A nanobody against a macro domain-containing protein

The starting design is a nanobody modelled against a macro domain-containing protein from unclassified Candidatus Accumulibacter. All structures and outcomes here are computed, not measured.

Target, possibly a single domain: MKLLLHTDYADDLSLFEEYKTALPFDSEAEKCSALDVLLSAVKDPLSRLRAPAAMSYEDRRMLLHAALNILQPGFLKETEIEALNRLLQTELAEKKIVDVNDLVRNAKRAGSTLVSILHGDITKLRIDSIVNAANNQMLGCFQPLHKCIDNAIHTAAGVQLRDDCDAIMRRQGFPEPTGQAKITRAYNLPSKFVLHT

Starting binder: EVQLVESGGGLVQAGGSLRLSCVASGITIRNSLLAWYRQPPGNERDWVATIFRKLTDYADSVKGRFTVSRDNAKNTLYLQMNSLEPEDTATYYCWDIFNQIWGQGTLVTVSS

Co-folded model of the target and the binder:
């Protein structure tokens, strides 16, 4: 067993291949249909899920959010992953994204590094990399609707992020030591990469 | 370490009322999808009620008589059962669907 470096897994996870984001849905009807498909997909693993019959879109979306927070790696089929990716891209298109280039005009120098302060949501930041405060298992926090950065990053990225983290940690064979980090693609986030530490 | 513990079951005459409690430990129920099921003697578990956030739903056989609720501060799920009928006799279980954990159950016996 050895501490993995990104060169040990980059090819297998397509780390440096451009991730082609899914196209947003064209209509509310398609968006609603995708949500229903995804909720149906999680029903059986949640053992006879009986959701309230008269749920609004918002409530169903929150239920999906909670279910995705607890799904094991590799759970969704490829068609379900595509539906999720389209849903996340549709939702992202409705959000205000901050570009890192807009931050540089207020940057301060610290040695050879430029530093800016942003008070905001890093899941809406277009930048090369963001840092995830992960636990040593690196699979997310597995708490439904928990408000922490780890949950927020996985939720916004989609399930492929957890799948990548799982593949890395299975190859490594032991928890991530304090002070170490792994890099993954960011999938549906506006950043290119996530550094998990 | 995750545990759901039901209480409040017992013997009650038809037409009476009873309130069941399900105390959770090791998890927080605020945002969970929670349900009550019941298992009549010699039968399978039947769905009774579900709660998610402020939304509730009920089996047709208990609508208007049973009310599910929760107290997030006490991390407790409740089932208020009114106008009880002998057919309501069962072991009642709470279930946290997202964490896939069942309680041990509490027996309710409704005498005619």
């Amino acid at each position: 067993m050895k501490l993995l470096l990104h060169t040990d897994y980059a090819d297998d996870l397509s780390l440096f291949e451009e991730y082609k984001t899914a196209l947003p849905f064209d209509s509310e009807a398609e968006k609603c249909s995708a949500l229903d498909v995804l909720l149906s997909a999680v029903k059986d693993p949640l053992s006879r899920l009986r959701a309230p019959a008269a749920m609004s879109y918002e409530d169903r979306r929150m239920l999906l959010h909670a279910a995705l927070n607890i799904l094991q790696p590799g759970f969704l089929k490829e068609t379900e992953i595509e539906a999720l990716n389209r849903l996340l891209q549709t939702e992202l298109a409705e959000k205000k994204i901050v570009d890192v280039n807009d931050l540089v005009r207020n940057a301060k120098r610290a040695g050879s590094t430029l530093v800016s302060i942003l008070h905001g949501d890093i899941t809406k930041l277009r930048i090369d990399s963001i840092v995830n405060a992960a636990n040593n298992q690196m699979l997310g926090c597995f708490q439904p609707l928990h408000k922490c950065i780890d949950n927020a990053i996985h939720t916004a990225a989609g399930v492929q992020l957890r799948d990548d983290c799982d593949a890395i940690m299975r190859r490594q064979g032991f928890p991530e030591p304090t002070g170490q980090a792994k890099i993954t693609r960011a999938y549906n986030l506006p950043s290119k990469f996530v550094l998990h530490t | 370490e995750v545990q759901l513990v039901e209480s409040g079951g017992g013997l009650v005459q038809a037409g009476g009322s009873l309130r069941l409690s399900c105390v959770a430990s090791g998890i927080t129920i605020r945002n969970s999808l929670l349900a009550w099921y019941r298992q009549p003697p010699g039968n399978e578990r039947d769905w009774v009620a579900t709660i998610f956030r402020k939304l509730t739903d009920y089996a047709d056989s208990v609508k208007g008589r049973f009310t599910v609720s929760r107290d997030n501060a006490k991390n407790t799920l409740y089932l208020q059962m009114n106008s009880l009928e002998p057919e309501d006799t069962a072991t009642y279980y709470c279930w946290d669907i997202f964490n896939q954990i069942w309680g041990q159950g509490t027996l309710v016996t409704v005498s005619s």

Numbering is sequential along each chain, not by antibody convention. The binder's CDR2 and framework meet the target loop spanning Arg48 to Met55, while Phe52 in CDR2 and Phe98 in CDR3 lean on the helical surface around target Leu63. Each variant is made from the running best and compared with it.

(1) Q: Binder Asn31 rests on target Leu145, and Phe52 on target Met62 and Leu63. What follows from mutating asparagine 31 to glutamate and phenylalanine 52 to valine? A: Predicted affinity falls, and the start stays. No reliable pose emerges. Valine may be too small for this hydrophobic patch, or glutamate may sit poorly beside leucine.

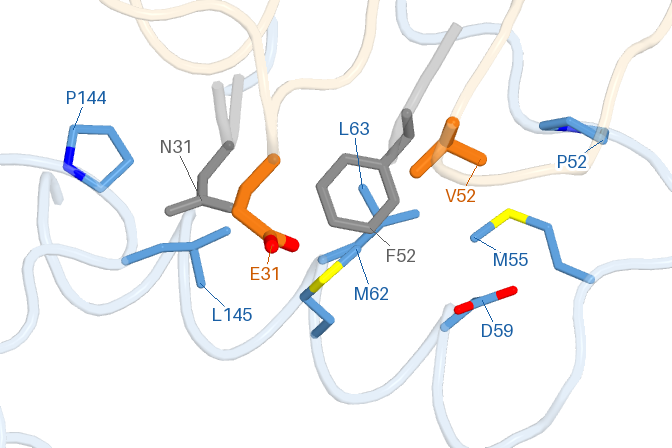
Asparagine 31 to glutamate and phenylalanine 52 to valine near target Met62, Leu63 and Leu145, with old side chains gray, new ones orange and target residues blue. In every panel, a dashed line is a polar contact in that particular model; the discussion ignores those that don't recur across predictions.

(2) Q: Binder Arg53 contacts target Met62, while Asp57 touches target Pro52 and hydrogen-bonds to the Ala53 backbone. What about arginine 53 to lysine with aspartate 57 to asparagine? A: This variant is expected to be a weaker binder and is dropped. Its placement is uncertain. Neutral asparagine may hold the backbone less firmly than a carboxylate, though lysine could also be responsible.

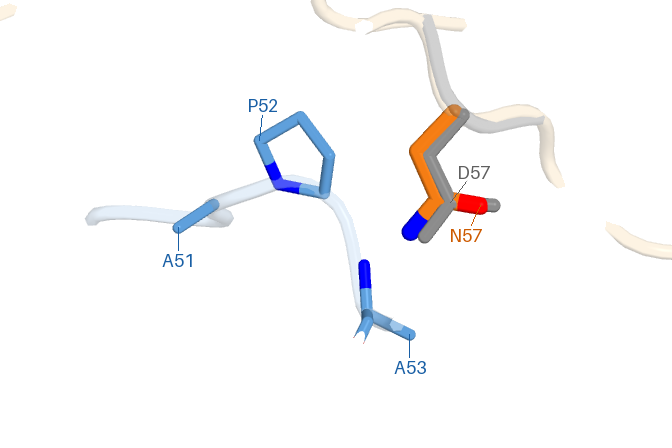
Aspartate 57 to asparagine, overlaid on the earlier pose, beside target Ala51, Pro52 and Ala53.

(3) Q: Binder Thr50 hydrogen-bonds to the target's Arg50 backbone, and Phe98 nestles among target Leu63, Ala66, Ala67, Ile70 and Pro144. How do threonine 50 to valine and phenylalanine 98 to methionine fare? A: They are predicted to weaken binding and are discarded. The model finds no convincing arrangement. Losing the hydroxyl, the ring or both could explain this.

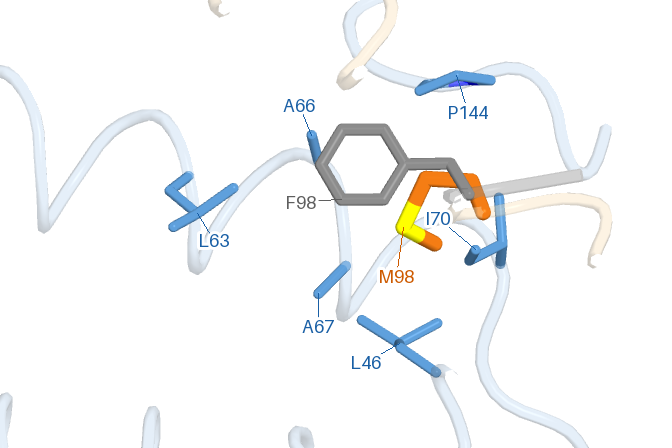
Phenylalanine 98 to methionine, overlaid on the earlier pose, among target Leu63, Ala66, Ile70 and Pro144.

(4) Q: Binder Trp95 lies against target Leu46 and Ser47, and Phe98 occupies its hydrophobic patch. What happens with tryptophan 95 to methionine and phenylalanine 98 to asparagine? A: Predicted affinity falls sharply, so the start remains. No dependable pose is found. Small, polar asparagine seems ill suited to that patch, although its effect is not isolated.

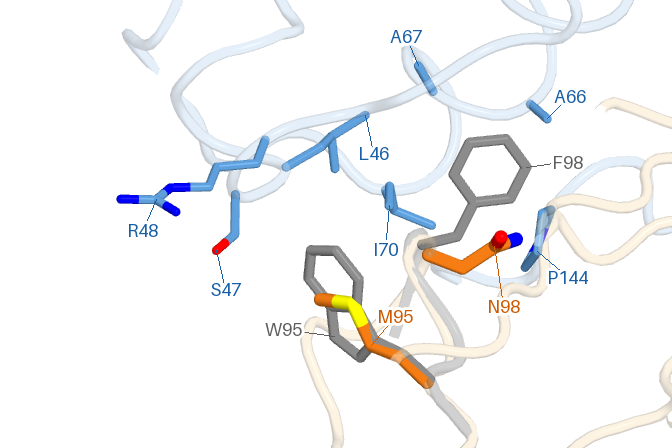
Tryptophan 95 to methionine and phenylalanine 98 to asparagine, overlaid on the earlier pose, near target Leu46, Ser47, Ala66 and Ile70.

(5) Q: Binder Arg53 touches target Met62, and Ile97 touches target Leu49. What comes of arginine 53 to methionine with isoleucine 97 to glutamate? A: The modelled interface improves, making this the running best. Met53 meets target Leu145, while Glu97 still touches Leu49 and hydrogen-bonds to its backbone and to target Ser47. Either polar pairing with the loop or removal of a positive charge from hydrophobic surroundings may help.

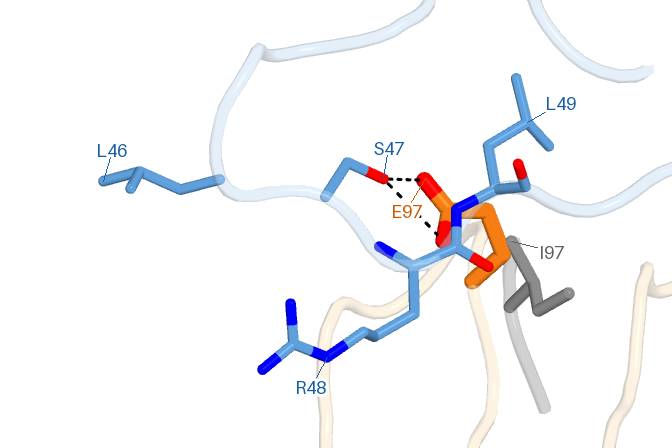
Isoleucine 97 to glutamate beside target Ser47, Arg48 and Leu49.

(6) Q: Binder Phe52 now contacts target Pro52, Met62, Leu63 and Ala66, while Thr56 grazes target Pro52. What of phenylalanine 52 to tyrosine with threonine 56 to valine? A: The variant is expected to be a much weaker binder and is set aside. It cannot be placed with confidence. Burying tyrosine's hydroxyl among nonpolar groups is a plausible cost, but valine may contribute.

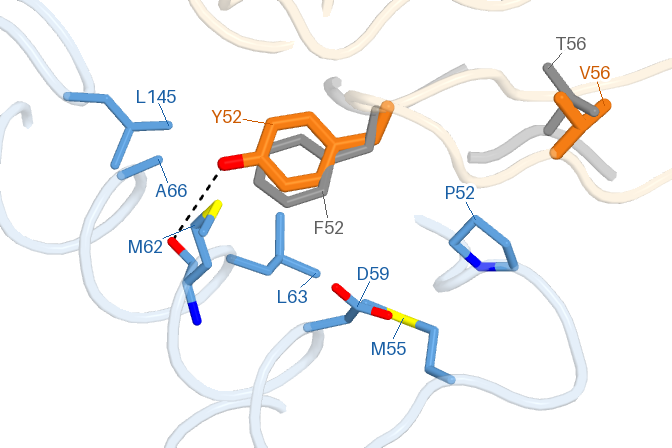
Phenylalanine 52 to tyrosine and threonine 56 to valine near target Pro52, Met62, Leu63 and Ala66.

(7) Q: Binder Trp95 now leans on target Arg48, and Gln100 brushes target Ser47. How do tryptophan 95 to phenylalanine and glutamine 100 to lysine compare? A: Predicted affinity rises, and both mutations carry forward. Phe95 makes no lasting contact, but Lys100 hydrogen-bonds to the Ser47 backbone. Binder Glu97 gains a bond to the target's Arg50 backbone as Thr50 loses its own. A better grip on the loop may explain the gain.

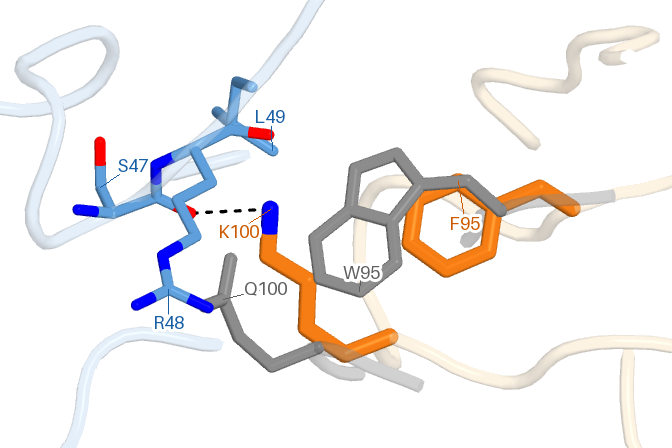
Tryptophan 95 to phenylalanine and glutamine 100 to lysine beside target Ser47, Arg48 and Leu49.

(8) Q: Binder Leu55 contacts target Pro52, Met55 and Asp59, while Asp57 holds the target's Ala53 backbone. What follows from leucine 55 to phenylalanine with aspartate 57 to glutamate? A: The modelled interface deteriorates, and variant 7 stays. The binder shifts, both positions leave Pro52, and Glu57 lies against target Arg50 without the backbone bond. Two larger side chains together may crowd the loop.

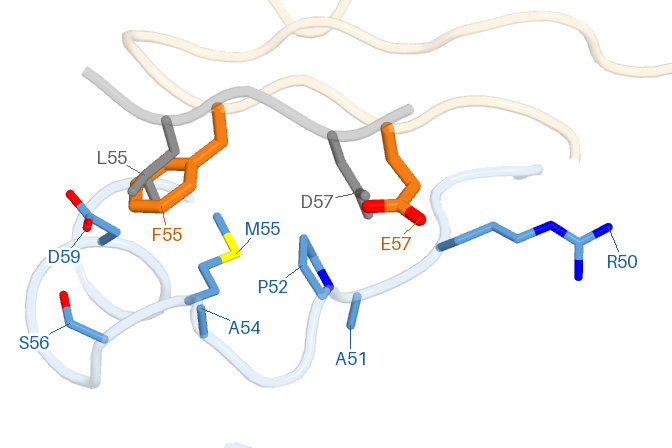
Leucine 55 to phenylalanine and aspartate 57 to glutamate near target Arg50, Pro52, Met55 and Asp59.

(9) Q: Binder Gly26, in CDR1, has no consistent target contact. What does glycine 26 to glutamate do? A: Predicted affinity hardly moves, and the mutation is not kept. Glu26 only skims target Gln143, so it is probably too peripheral to matter.

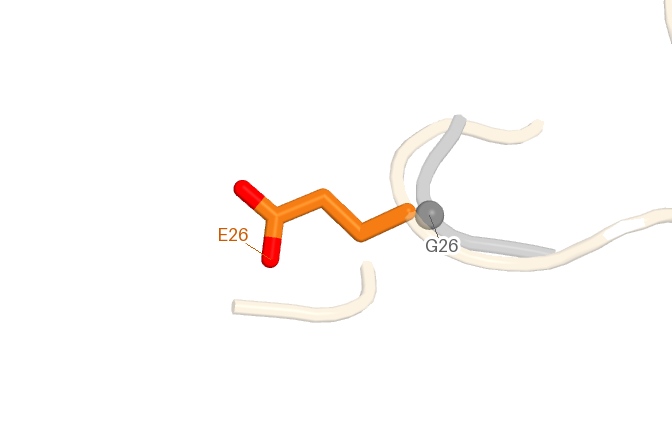
Glycine 26 to glutamate, with no target residue close enough to draw.

(10) Q: Binder Met53 now lightly touches target Met62 and Leu145, and Leu55 rests on target Pro52, Met55 and Asp59. What about methionine 53 to alanine with leucine 55 to phenylalanine? A: The variant is about level by the score, so variant 7 remains. Ala53 grazes target Asp59 and Met62, while Phe55 settles on target Leu49, Ala54 and Met55. The ring is apparently tolerated in this combination.

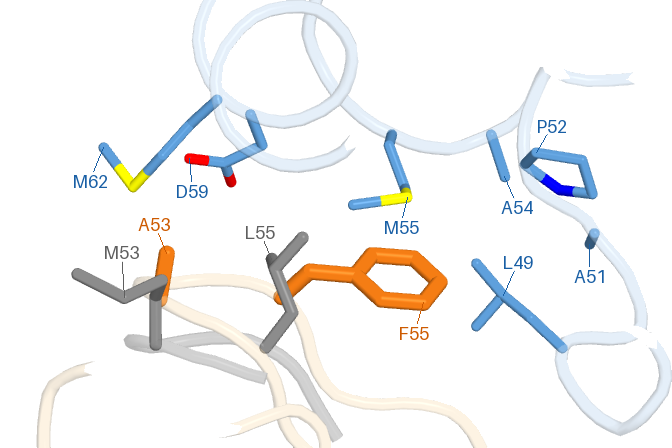
Methionine 53 to alanine and leucine 55 to phenylalanine near target Leu49, Ala54, Met55 and Met62.

(11) Q: Binder Leu55 still touches target Pro52, Met55 and Asp59. What happens with leucine 55 to alanine alone? A: This is predicted to strengthen binding and becomes the running best. Ala55 keeps Pro52 and Met55, binder Met53 settles against target Asp59 and Met62, and the binder's Lys54 backbone hydrogen-bonds to Asp59. The smaller side chain probably lets CDR2 approach the helix.

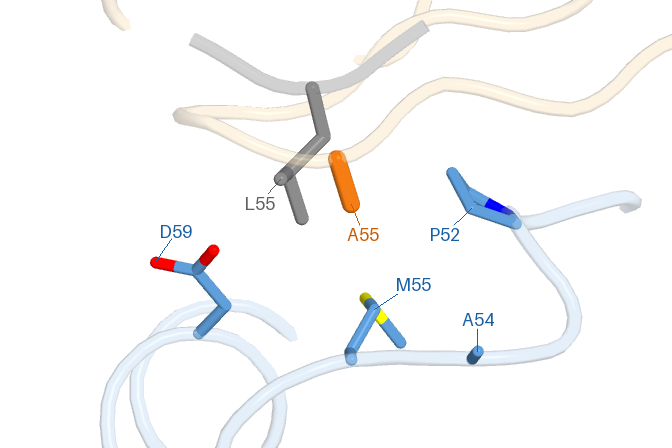
Leucine 55 to alanine beside target Pro52, Met55 and Asp59.

(12) Q: Binder Leu33, in CDR1, sits against target Leu49 and Ala51. How does leucine 33 to glutamate fare? A: Predicted affinity falls, and leucine stays. Glu33 hydrogen-bonds to target Ser47 and the Arg48 backbone, but the pose moves and binder Thr50 and Phe52 lose target Pro52. The new bonds seem not to repay the lost packing.

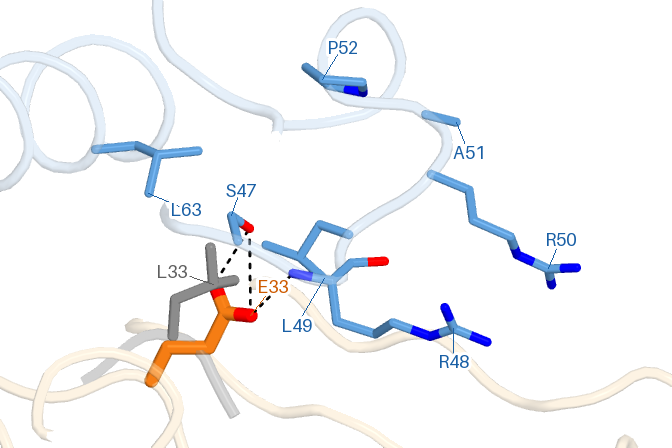
Leucine 33 to glutamate near target Ser47, Arg48, Leu49 and Ala51.

(13) Q: Binder Met53 contacts target Asp59 and Met62, and Asp57 touches target Pro52 and bonds to the Ala53 backbone. What of methionine 53 to alanine with aspartate 57 to glutamate? A: The modelled interface is essentially unchanged, and variant 11 stays. Both new residues preserve those contacts. With alanine at binder position 55, there may be room for the longer acid.

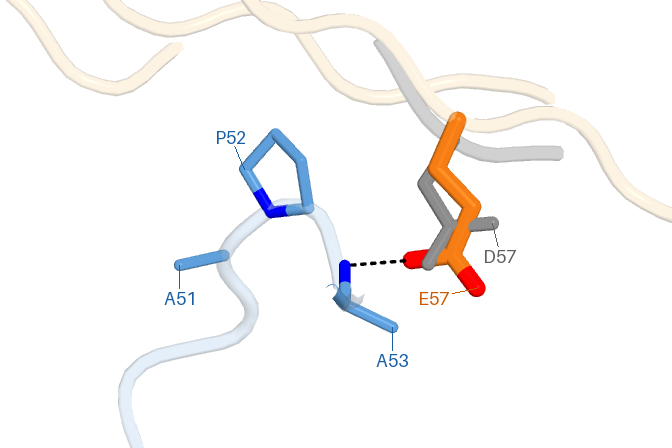
Aspartate 57 to glutamate beside target Ala51, Pro52 and Ala53.

(14) Q: Binder Leu33 still rests on target Leu49 and Ala51. What comes of leucine 33 to phenylalanine? A: The variant is inferior by the score and is dropped. Phe33 additionally reaches target Arg50, Pro52 and Leu63, but binder Phe52 loses Pro52 and Glu97 loses its backbone bond. The ring probably displaces its neighbours.

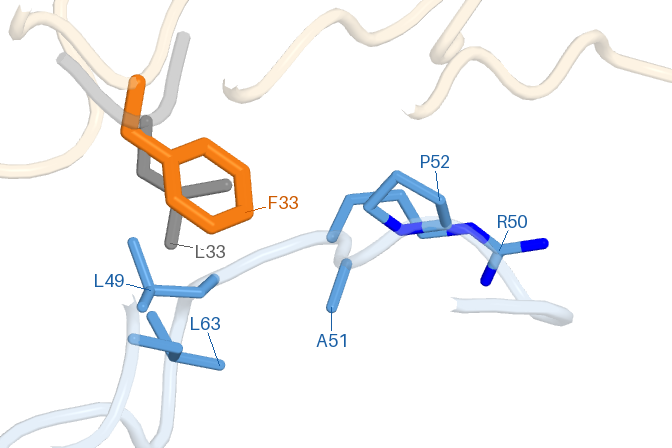
Leucine 33 to phenylalanine among target Leu49, Ala51, Pro52 and Leu63.

(15) Q: Neither binder Arg30 nor Phe95 steadily touches the target. What do arginine 30 to lysine and phenylalanine 95 to tryptophan do? A: Predicted affinity stays about the same, and neither is kept. Neither new residue engages the target. Restoring tryptophan at no evident cost suggests that Lys100 mattered more in variant 7.

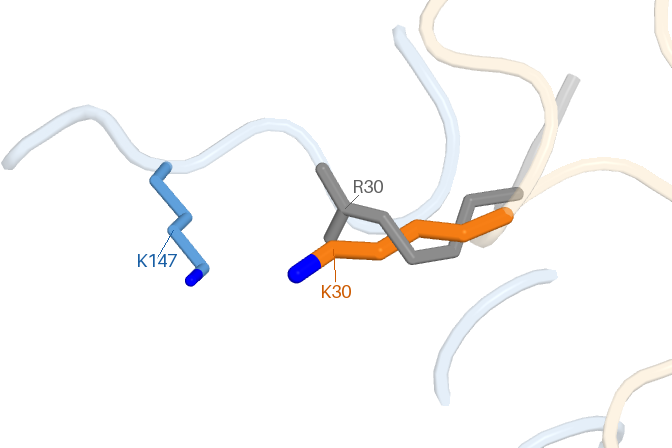
Arginine 30 to lysine near target Lys147.

The overall best is variant 11, carrying Met53, Ala55, Phe95, Glu97 and Lys100. It is expected to be a far stronger binder than the start, with moderate confidence in its modelled interface.

Final binder: EVQLVESGGGLVQAGGSLRLSCVASGITIRNSLLAWYRQPPGNERDWVATIFMKATDYADSVKGRFTVSRDNAKNTLYLQMNSLEPEDTATYYCFDEFNKIWGQGTLVTVSS

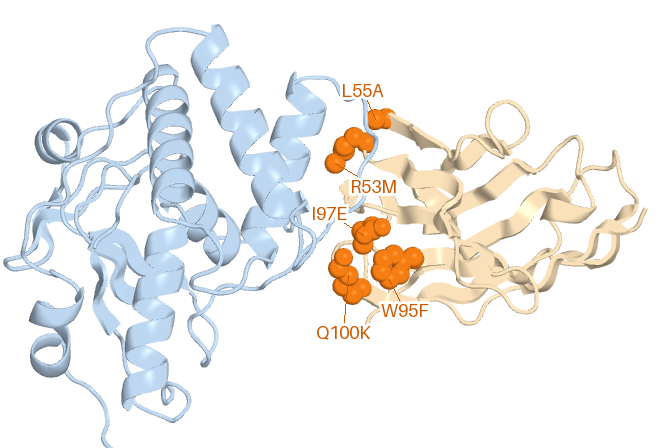
The final complex, with the target pale blue, the binder pale orange and side chains differing from the start as orange spheres.

What does this target want? The predictions favor phenylalanine at binder positions 52 and 98, against the hydrophobic surface around target Leu63, although every replacement came with a second mutation. Along the target loop, they favor a medium-sized hydrophobe at 33 and acids at 57 and 97 to accept backbone hydrogen bonds. Lysine at 100 may help, though its contact is not evident in the final model. A small residue at 55 suits the approach to target Asp59, and either methionine or alanine serves at 53. Positions 26, 30 and 95 appear to contribute little. The predictions argue against glutamate or phenylalanine at 33, enlarging 55 and 57 together, and probably polar groups at 52 or 98.